Student: The target is a cytochrome c domain-containing protein from the FCB group of bacteria. The chosen site seems awkward: greasy methionines, valines and prolines sit beside lysines, an arginine and loops with exposed backbone. How can one small protein satisfy all that? Here are the sequences.

Target: MRLGIIFAAALAMGAGCGDSEETERSAREEAVVRGKALYARYGCAVCHGPEGRGDGPVARSMKPPPRDFRDATAFENGRSLGAISETIRVGVMNKGVGMPGYPHIPEEERRAIGAYVASLVSRFDG
Starting binder: SDEERERLEKRIRQLRKMADIMEKKVREMEREGASDDESREELEIVQQMAAHFRAQLKEKEEELAQ

Predicted complex (target, then binder):
Amino acid sequence: MRLGIIFAAALAMGAGCGDSEETERSAREEAVVRGKALYARYGCAVCHGPEGRGDGPVARSMKPPPRDFRDATAFENGRSLGAISETIRVGVMNKGVGMPGYPHIPEEERRAIGAYVASLVSRFDG
Amino acid sequence: SDEERERLEKRIRQLRKMADIMEKKVREMEREGASDDESREELEIVQQMAAHFRAQLKEKEEELAQ
């Protein structure tokens, strides 16, 4: 049951006092949509799966397995868009197989991918 | 320096493993066929990933040889 309830975000009817926060939230939502498309196009889903669960088609061949982005600990360098963008650019080096870098992806696109990936972090209330 | 060389060697191992994984996946997908648009797009993506990692690997191997 993973219908995207969260984006139904109460649409602010007022245009005034909330402009900067609503503008930032709208920009983030647009980046998430764009980031999901880029995530697929650059092959992130091949390892991490279409929803970032670490279950991509080559995941069984990887040791350690690909990160599950629903787990906040998957973000060793932090969850800001700049931190995720830099992680995509340089990659992660671990003792086992780590994610190589993607220095050829432009920063704007890496930030959009980061917005999508960050949106997947699970928040359990129960 | 020894630290820089060690980091480069680790990067080479990382890239070689990743390229091998992607190339194996390409061969599997080619055997299964890619008859619909989604399968063809996925094959193209994995082919590009394989080529990208192999190119980076070659670059780093040349760097190590210097």
């Amino acid at each position: 049951m993973r219908l995207g309830i969260i984006f139904a975000a109460a649409l602010a009817m007022g245009a005034g006092c909330g402009d900067s926060e609503e503008t930032e939230r709208s920009a983030r939502e647009e980046a998430v949509v764009r980031g999901k498309a880029l995530y697929a196009r650059y092959g992130c889903a091949v390892c991490h799966g279409p929803e970032g669960r670490g279950d991509g088609p080559v995941a069984r061949s990887m040791k350690p397995p690909p990160r599950d982005f629903r787990d906040a600990t998957a973000f060793e360098n932090g969850r800001s868009l700049g931190a995720i963008s830099e992680t995509i650019r340089v990659g992660v080096m671990n003792k086992g197989v780590g994610m190589p870098g993607y220095p050829h992806i432009p920063e704007e696109e890496r930030r959009a991918i980061g917005a999508y990936v960050a949106s997947l972090v699970s928040r359990f209330d129960g | 320096s020894d630290e820089e060389r060690e980091r480069l060697e680790k990067r080479i191992r990382q890239l070689r493993k990743m390229a091998d994984i992607m190339e194996k996946k390409v061969r599997e997908m080619e055997r299964e066929g890619a008859s619909d648009d989604e399968s063809r797009e996925e094959l193209e993506i994995v082919q590009q990933m394989a080529a990208h990692f192999r190119a980076q690997l070659k670059e780093k191997e040349e760097e190590l040889a210097q």

Tutor: It has to combine two kinds of contact: nonpolar side chains against the greasy patches, and polar ones that hydrogen-bond to the loop backbone. This binder offers two helices for the job. Keep in mind that every structure and outcome we discuss is computed; none has been measured in a laboratory. Also, both chains have a Val46, so I'll always say whose I mean.

Student: The first variant carries two mutations on helix 1: lysine 10 to glutamine and methionine 18 to histidine. What happens?

Tutor: The pair is predicted to be advantageous, so this variant becomes the template. In the starting design, binder Lys10 lies against target Met93; Gln10 also reaches target Lys95 and Gly96. His18 keeps Met18's contacts with target Met62 and Pro100. The broader reach of Gln10 may help, but the two mutations come together, so neither can claim the gain.

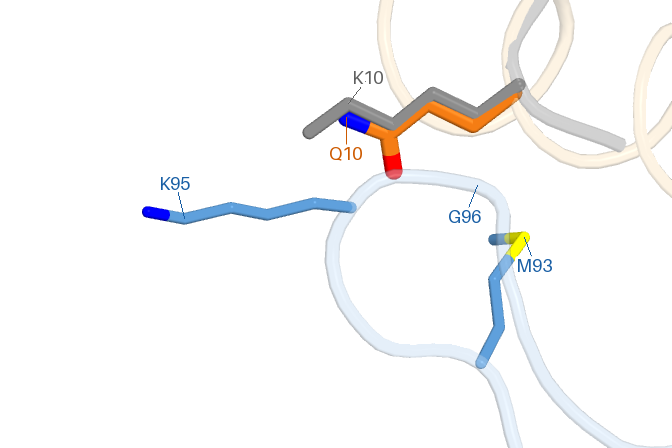
Lysine 10 to glutamine, with the old side chain in gray, the new one in orange and target residues Met93, Lys95 and Gly96 in blue. Each close-up shows one of several predicted models, with close polar atoms joined by dashes; the description keeps to bonds found in a majority of the models.

Student: Now glutamine 10 to arginine, with lysine 17 to arginine. Does more positive charge matter here?

Tutor: By the model, this variant is about as likely to bind as the template, which stays in place. Arg10 touches only target Gly96, giving up Met93 and Lys95. Lys17 hydrogen-bonds to the backbone of target Lys63, while Arg17 bonds to that of Ser61 instead. Binder Ile21 also gains contact with target Met62. Perhaps these small losses and gains balance; either way, position 10 looks less critical than the first variant might suggest.

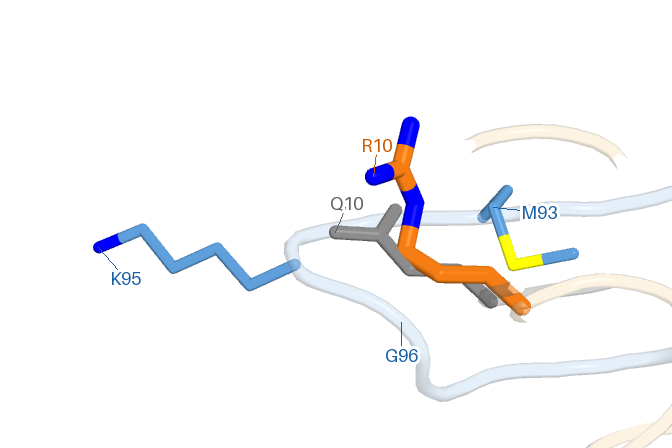
Glutamine 10 to arginine, shown with target residues Met93, Lys95 and Gly96.

Student: What about two subtle swaps, methionine 22 to leucine and isoleucine 45 to leucine?

Tutor: Together they are predicted to be highly damaging, and the template stands. In the template, Met22 rests on the target's Val46, and Leu22 all but loses that contact. On helix 2, Ile45 lies against target Arg41, whereas Leu45 shifts to Gly43. All these side chains are nonpolar and similar in size, so the contacts hint at a poorer fit without fully explaining so large a drop.

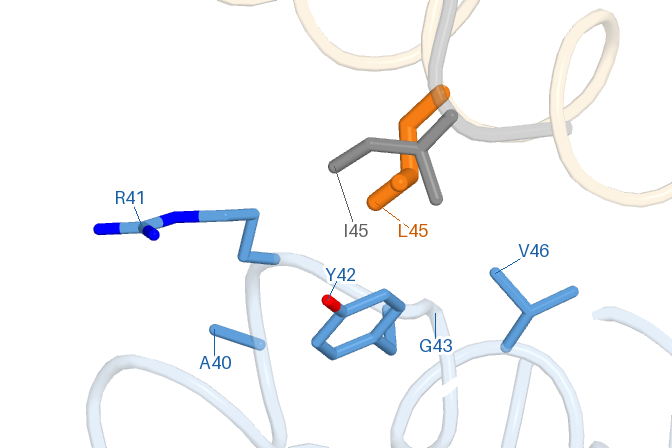
Isoleucine 45 to leucine, shown with target residues Arg41, Gly43 and Val46.

Student: Next, lysine 25 to tryptophan and phenylalanine 53 to tyrosine. Could extra aromatic character suit the greasy patches?

Tutor: The model makes this variant far less likely to bind, so it is not carried forward. Lys25 lies along target Val58, and Phe53 sits against target Pro100 and Tyr102. With both mutations present, the model cannot place the binder with confidence, so there are no new contacts to read. Tryptophan is much bulkier than lysine and may not fit, but this variant alone can't separate it from Tyr53.

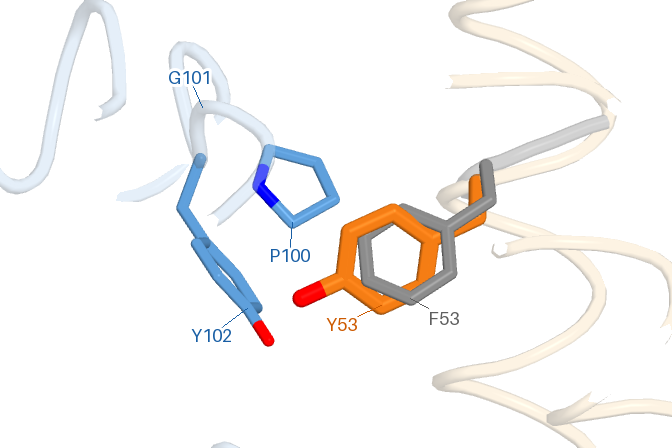
Phenylalanine 53 to tyrosine, with the variant laid onto the earlier design's pose near target residues Pro100, Gly101 and Tyr102.

Student: Isoleucine 45 to leucine returns, this time with lysine 17 to glutamate.

Tutor: Again the prediction is highly damaging, and the template is unchanged. Glu17 loses Lys17's hydrogen bond to the backbone of target Lys63 and finds no lasting partner. Leu45 leaves target Arg41 for Gly43 and the target's Val46, and binder Gln10 loses Lys95. The missing hydrogen bond may contribute. Still, Leu45 has now appeared in two strongly damaging pairs, which casts suspicion on it without proving anything.

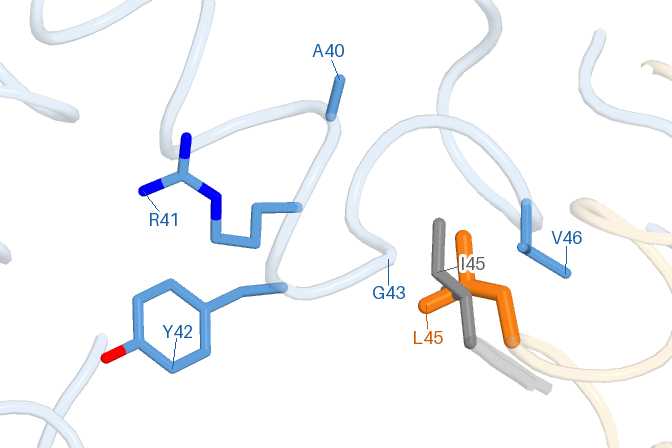
Isoleucine 45 to leucine in the variant that also carries glutamate 17, shown with target residues Arg41, Gly43 and Val46.

Student: Moving along helix 2: histidine 52 to asparagine, and glutamine 56 to arginine?

Tutor: Both are tolerated together, with no real change predicted, and the template stays. His52 touches target His104 and hydrogen-bonds to it; Asn52 keeps the touch but not the bond. Gln56 hydrogen-bonds to the backbone of target Gly101 and rests on Pro103, and Arg56 keeps only Pro103. The surviving contacts may be enough, which suggests that neither hydrogen bond is indispensable in the model.

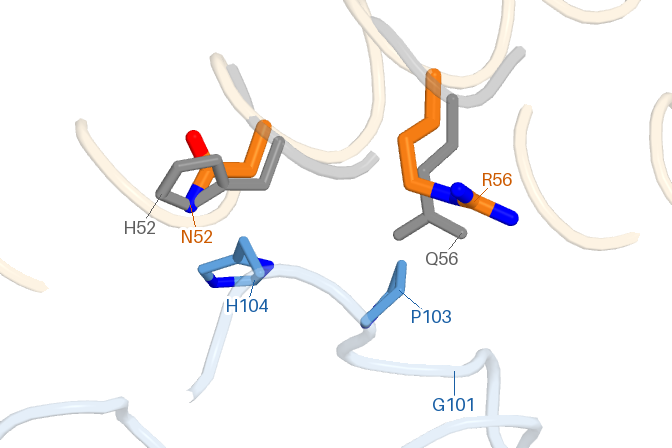
Histidine 52 to asparagine and glutamine 56 to arginine, shown with target residues Gly101, Pro103 and His104.

Student: Back on helix 1, the next variant has glutamine 14 to arginine and methionine 22 to lysine.

Tutor: That one is predicted to be severely damaging, so the template holds. Gln14 is a busy residue, with hydrogen bonds to the backbone of target Val92, Gly98 and Met99 and contact with Pro100. Met22 covers the target's Val46. Once both are replaced, the model has no trustworthy placement to offer. Putting a charged lysine against a nonpolar valine is a likely cost, though losing Gln14 could matter just as much.

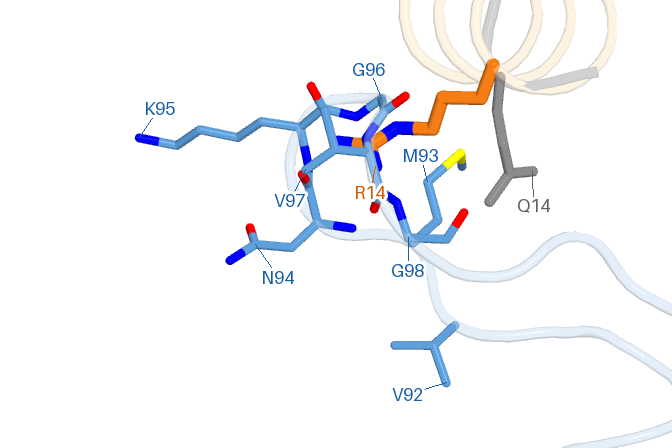
Glutamine 14 to arginine, with the variant laid onto the earlier design's pose near target residues Val92, Gly96 and Gly98.

Student: Then lysine 17 to tyrosine with histidine 18 to phenylalanine. Two aromatics side by side?

Tutor: They are tolerated: the prediction is level with the template, which is kept. Tyr17 preserves the hydrogen bond to the backbone of target Lys63. Phe18 stays on target Met62 and Pro100 and adds Gly98, while binder Ile21 loses Ser61. A nonpolar ring is a reasonable match for methionine and proline, yet it brings no predicted gain here.

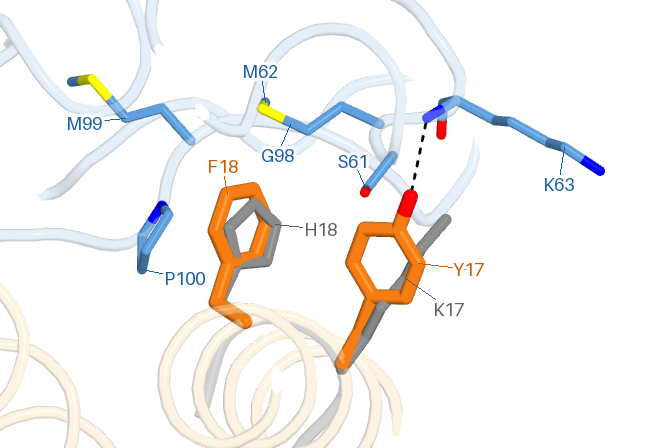
Histidine 18 to phenylalanine and lysine 17 to tyrosine, shown with target residues Met62, Lys63, Gly98 and Pro100.

Student: Phenylalanine 53 to tyrosine comes back, now beside glutamine 56 to methionine.

Tutor: This time there is essentially no predicted change, and the template remains. Tyr53 keeps target Pro100 and Tyr102 and adds a hydrogen bond to Tyr102. Met56 holds on to Pro103 but gives up the bond to the backbone of Gly101. Elsewhere, binder Leu15 gains Pro100, and His52 loses its hydrogen bond to target His104. It looks like an even trade. Since Tyr53 is tolerated here, the earlier failure with Trp25 points more towards the tryptophan.

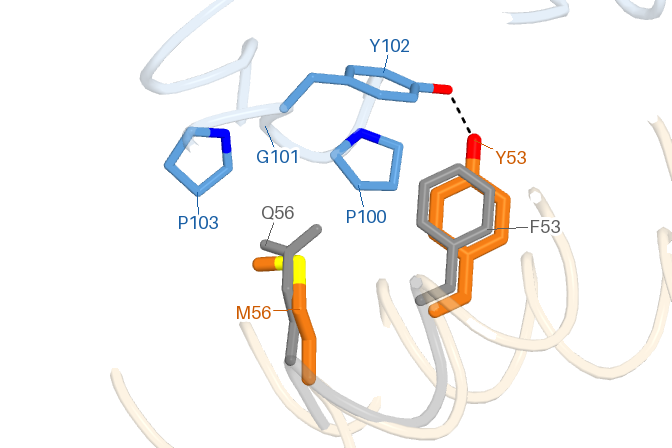
Phenylalanine 53 to tyrosine and glutamine 56 to methionine, shown with target residues Pro100, Gly101, Tyr102 and Pro103.

Student: Would phenylalanine work at both isoleucine 45 and glutamine 56?

Tutor: The model says it is much less likely to bind, and the template stays put. Ile45's contact with target Arg41 and Gln56's contacts with Gly101 and Pro103 can no longer be traced, because the binder isn't placed with confidence. Phenylalanine is larger than either original residue, so crowding is a plausible cause, but the pair doesn't show at which position.

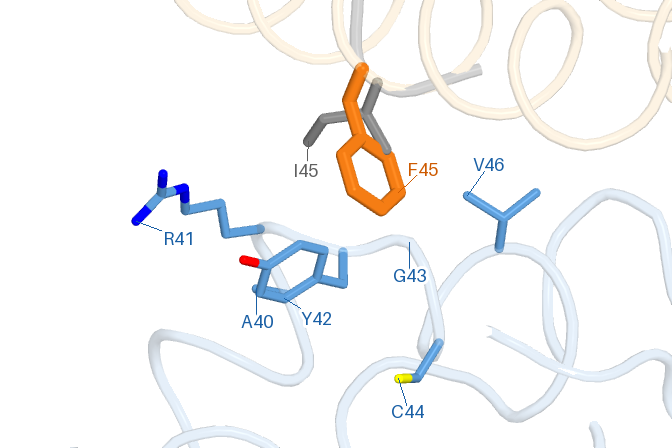
Isoleucine 45 to phenylalanine, with the variant laid onto the earlier design's pose near target residues Arg41, Gly43 and Val46.

Student: How about charge in the middle of helix 1: isoleucine 21 to arginine and lysine 25 to glutamate?

Tutor: Predicted to be highly damaging, so neither is carried forward. In the template, Ile21 sits on target Val58 and Ser61, and Lys25 also lies along Val58. The model gives no reliable placement for the variant. Arginine in place of isoleucine puts a charge where a nonpolar side chain meets a valine, which probably hurts; what Glu25 adds is unresolved.

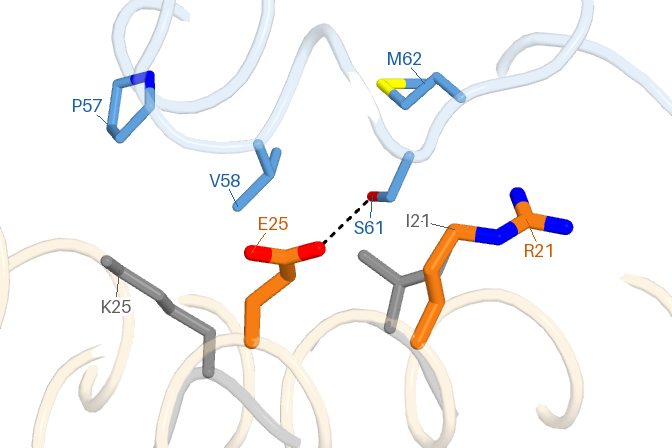
Isoleucine 21 to arginine and lysine 25 to glutamate, shown with target residues Pro57, Val58, Ser61 and Met62.

Student: Next come arginine 7 to histidine and phenylalanine 53 to asparagine. Asn53 gives up the ring entirely.

Tutor: Even so, the variant is tolerated, on a par with the template, which stays. Asn53 loses target Tyr102 and keeps only a faint contact with Pro100. His7 settles on target Met93, which Arg7 just grazes. Binder Arg13 gains a hydrogen bond to the backbone of Lys95, and Gln14 gains contact with Gly98 and a backbone-to-backbone bond with Gly96. Those gains on helix 1 may offset the loss on helix 2.

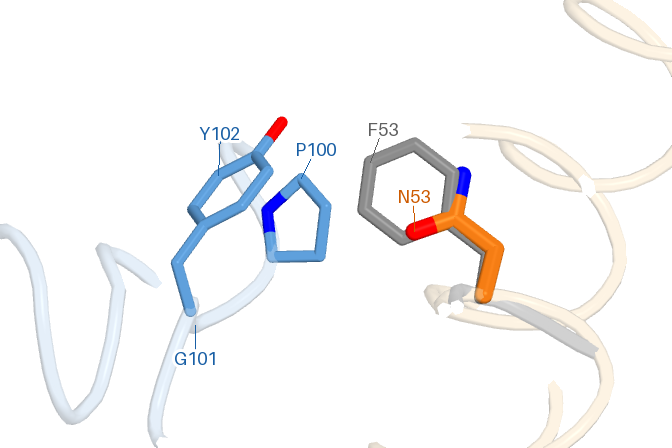
Phenylalanine 53 to asparagine, shown with target residues Pro100, Gly101 and Tyr102.

Student: Methionine 22 to leucine again, with glutamine 56 to isoleucine?

Tutor: This is another strongly damaging prediction, and the template is retained. Leu22 moves from the target's Val46 to its Val58. Ile56 trades Gly101 and Pro103 for Pro100. Binder Met49 picks up Tyr102, but Gln10 loses Met93 and Lys95, and Gln14 loses its hydrogen bond to the backbone of Val92. So many lost contacts along helix 1 fit the drop, though they don't reveal which mutation sets it off.

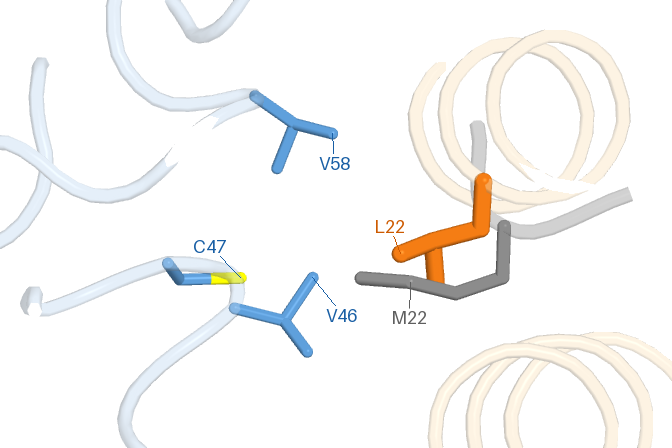
Methionine 22 to leucine, shown with target residues Val46, Cys47 and Val58.

Student: Now the binder's own valine 46 to tyrosine, plus glutamine 56 to methionine.

Tutor: By the model, this variant is far less likely to bind, and the template is unchanged. Oddly, Tyr46 still touches the target's Val46, and Met56 still touches Pro103, losing only the bond to the backbone of Gly101. Met56 is tolerated beside Tyr53, so suspicion falls on Tyr46. Tyrosine is much larger than valine and may crowd this spot, but the listed contacts don't show it.

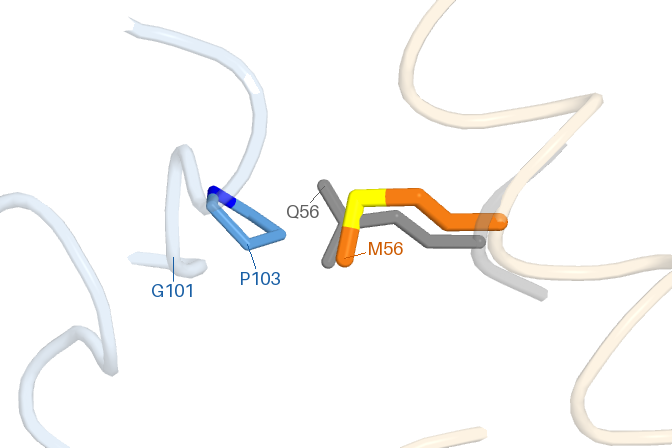
Glutamine 56 to methionine, shown with target residues Gly101 and Pro103.

Student: Two familiar mutations now meet: lysine 17 to tyrosine and histidine 52 to asparagine.

Tutor: Together they are predicted to be advantageous, and this variant becomes the new template. Tyr17 now hydrogen-bonds to the backbone of both target Ser61 and Lys63, where Lys17 reaches only Lys63. Asn52 keeps both the contact and the hydrogen bond with target His104. The added bond may explain the gain. Each mutation was merely tolerated with a different partner, so credit belongs to the pair.

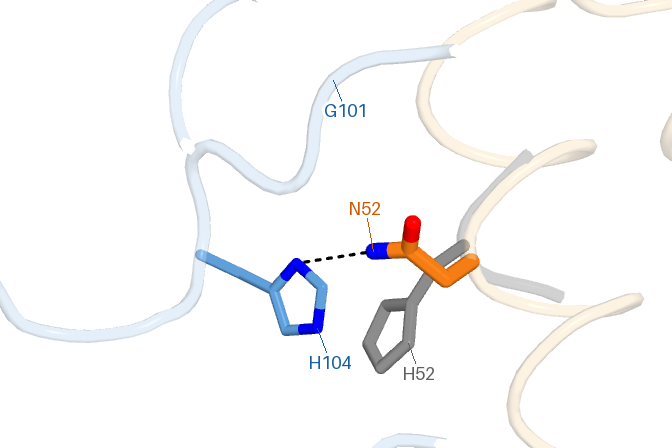
Histidine 52 to asparagine, shown with target residues Gly101 and His104.

Student: On that new template, what do glutamate 42 to isoleucine and phenylalanine 53 to lysine do?

Tutor: They are predicted to be highly damaging, and the template stays. Lys53 keeps target Pro100 and Tyr102 and even gains a hydrogen bond to the backbone of Gly101. Ile42 loses a faint contact with Pro57, and Asn52 no longer rests on His104. Gln14 swaps its bond to the backbone of Gly98 for one to Val97 and also touches Val97, as does Tyr17. Those contacts don't account for such a large drop.

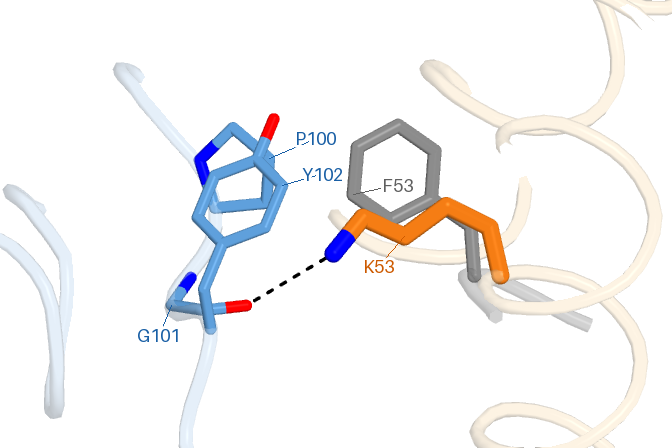
Phenylalanine 53 to lysine, shown with target residues Pro100, Gly101 and Tyr102.

Student: So which design ends up on top?

Tutor: The one with Tyr17 and Asn52, which also carries Gln10 and His18 from the first variant. The model ranks it far above the starting design.

Best design: SDEERERLEQRIRQLRYHADIMEKKVREMEREGASDDESREELEIVQQMAANFRAQLKEKEEELAQ

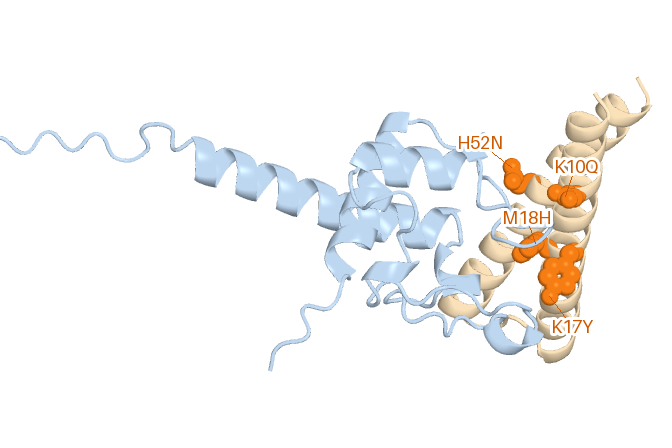
The whole final complex, with the target in pale blue, the binder in pale orange and the side chains that differ from the start as orange spheres.

Student: What, then, does this target want from a binder?

Tutor: The predictions favor a nonpolar strip flanked by polar side chains. On helix 1, Ile21 and Met22 cover the target's Val58 and Val46. Every variant that changes either is strongly damaging, even with leucine at 22, though always alongside another mutation. On helix 2, it seems wise to keep Ile45 and the binder's Val46: leucine or phenylalanine at 45, and tyrosine at 46, appear only in damaging pairs. Met49, never varied, lies against target Gly43 and Val46.

The loops want hydrogen bonds to their backbone. Gln14 supplies several, and its one replacement, arginine, comes in a damaging pair. Arg11, also never varied, bonds to the backbone of Val90. At 17, tyrosine is favored, arginine is tolerated, and glutamate is best avoided.

Other positions are more forgiving. Position 10 accepts glutamine or arginine, and 18 accepts histidine or phenylalanine. A small polar residue such as asparagine suits 52, facing His104. At 53, phenylalanine, tyrosine and asparagine all pass, while lysine is doubtful. At 56, glutamine, arginine and methionine can serve, but isoleucine and phenylalanine appear only in damaging pairs.

Above all, be wary of placing charge or extra bulk against the valine patch. Lys25 lies there already, but both tryptophan and glutamate at that position come in damaging pairs. Nearly all these lessons come from paired mutations, so single changes would be the natural way to test them.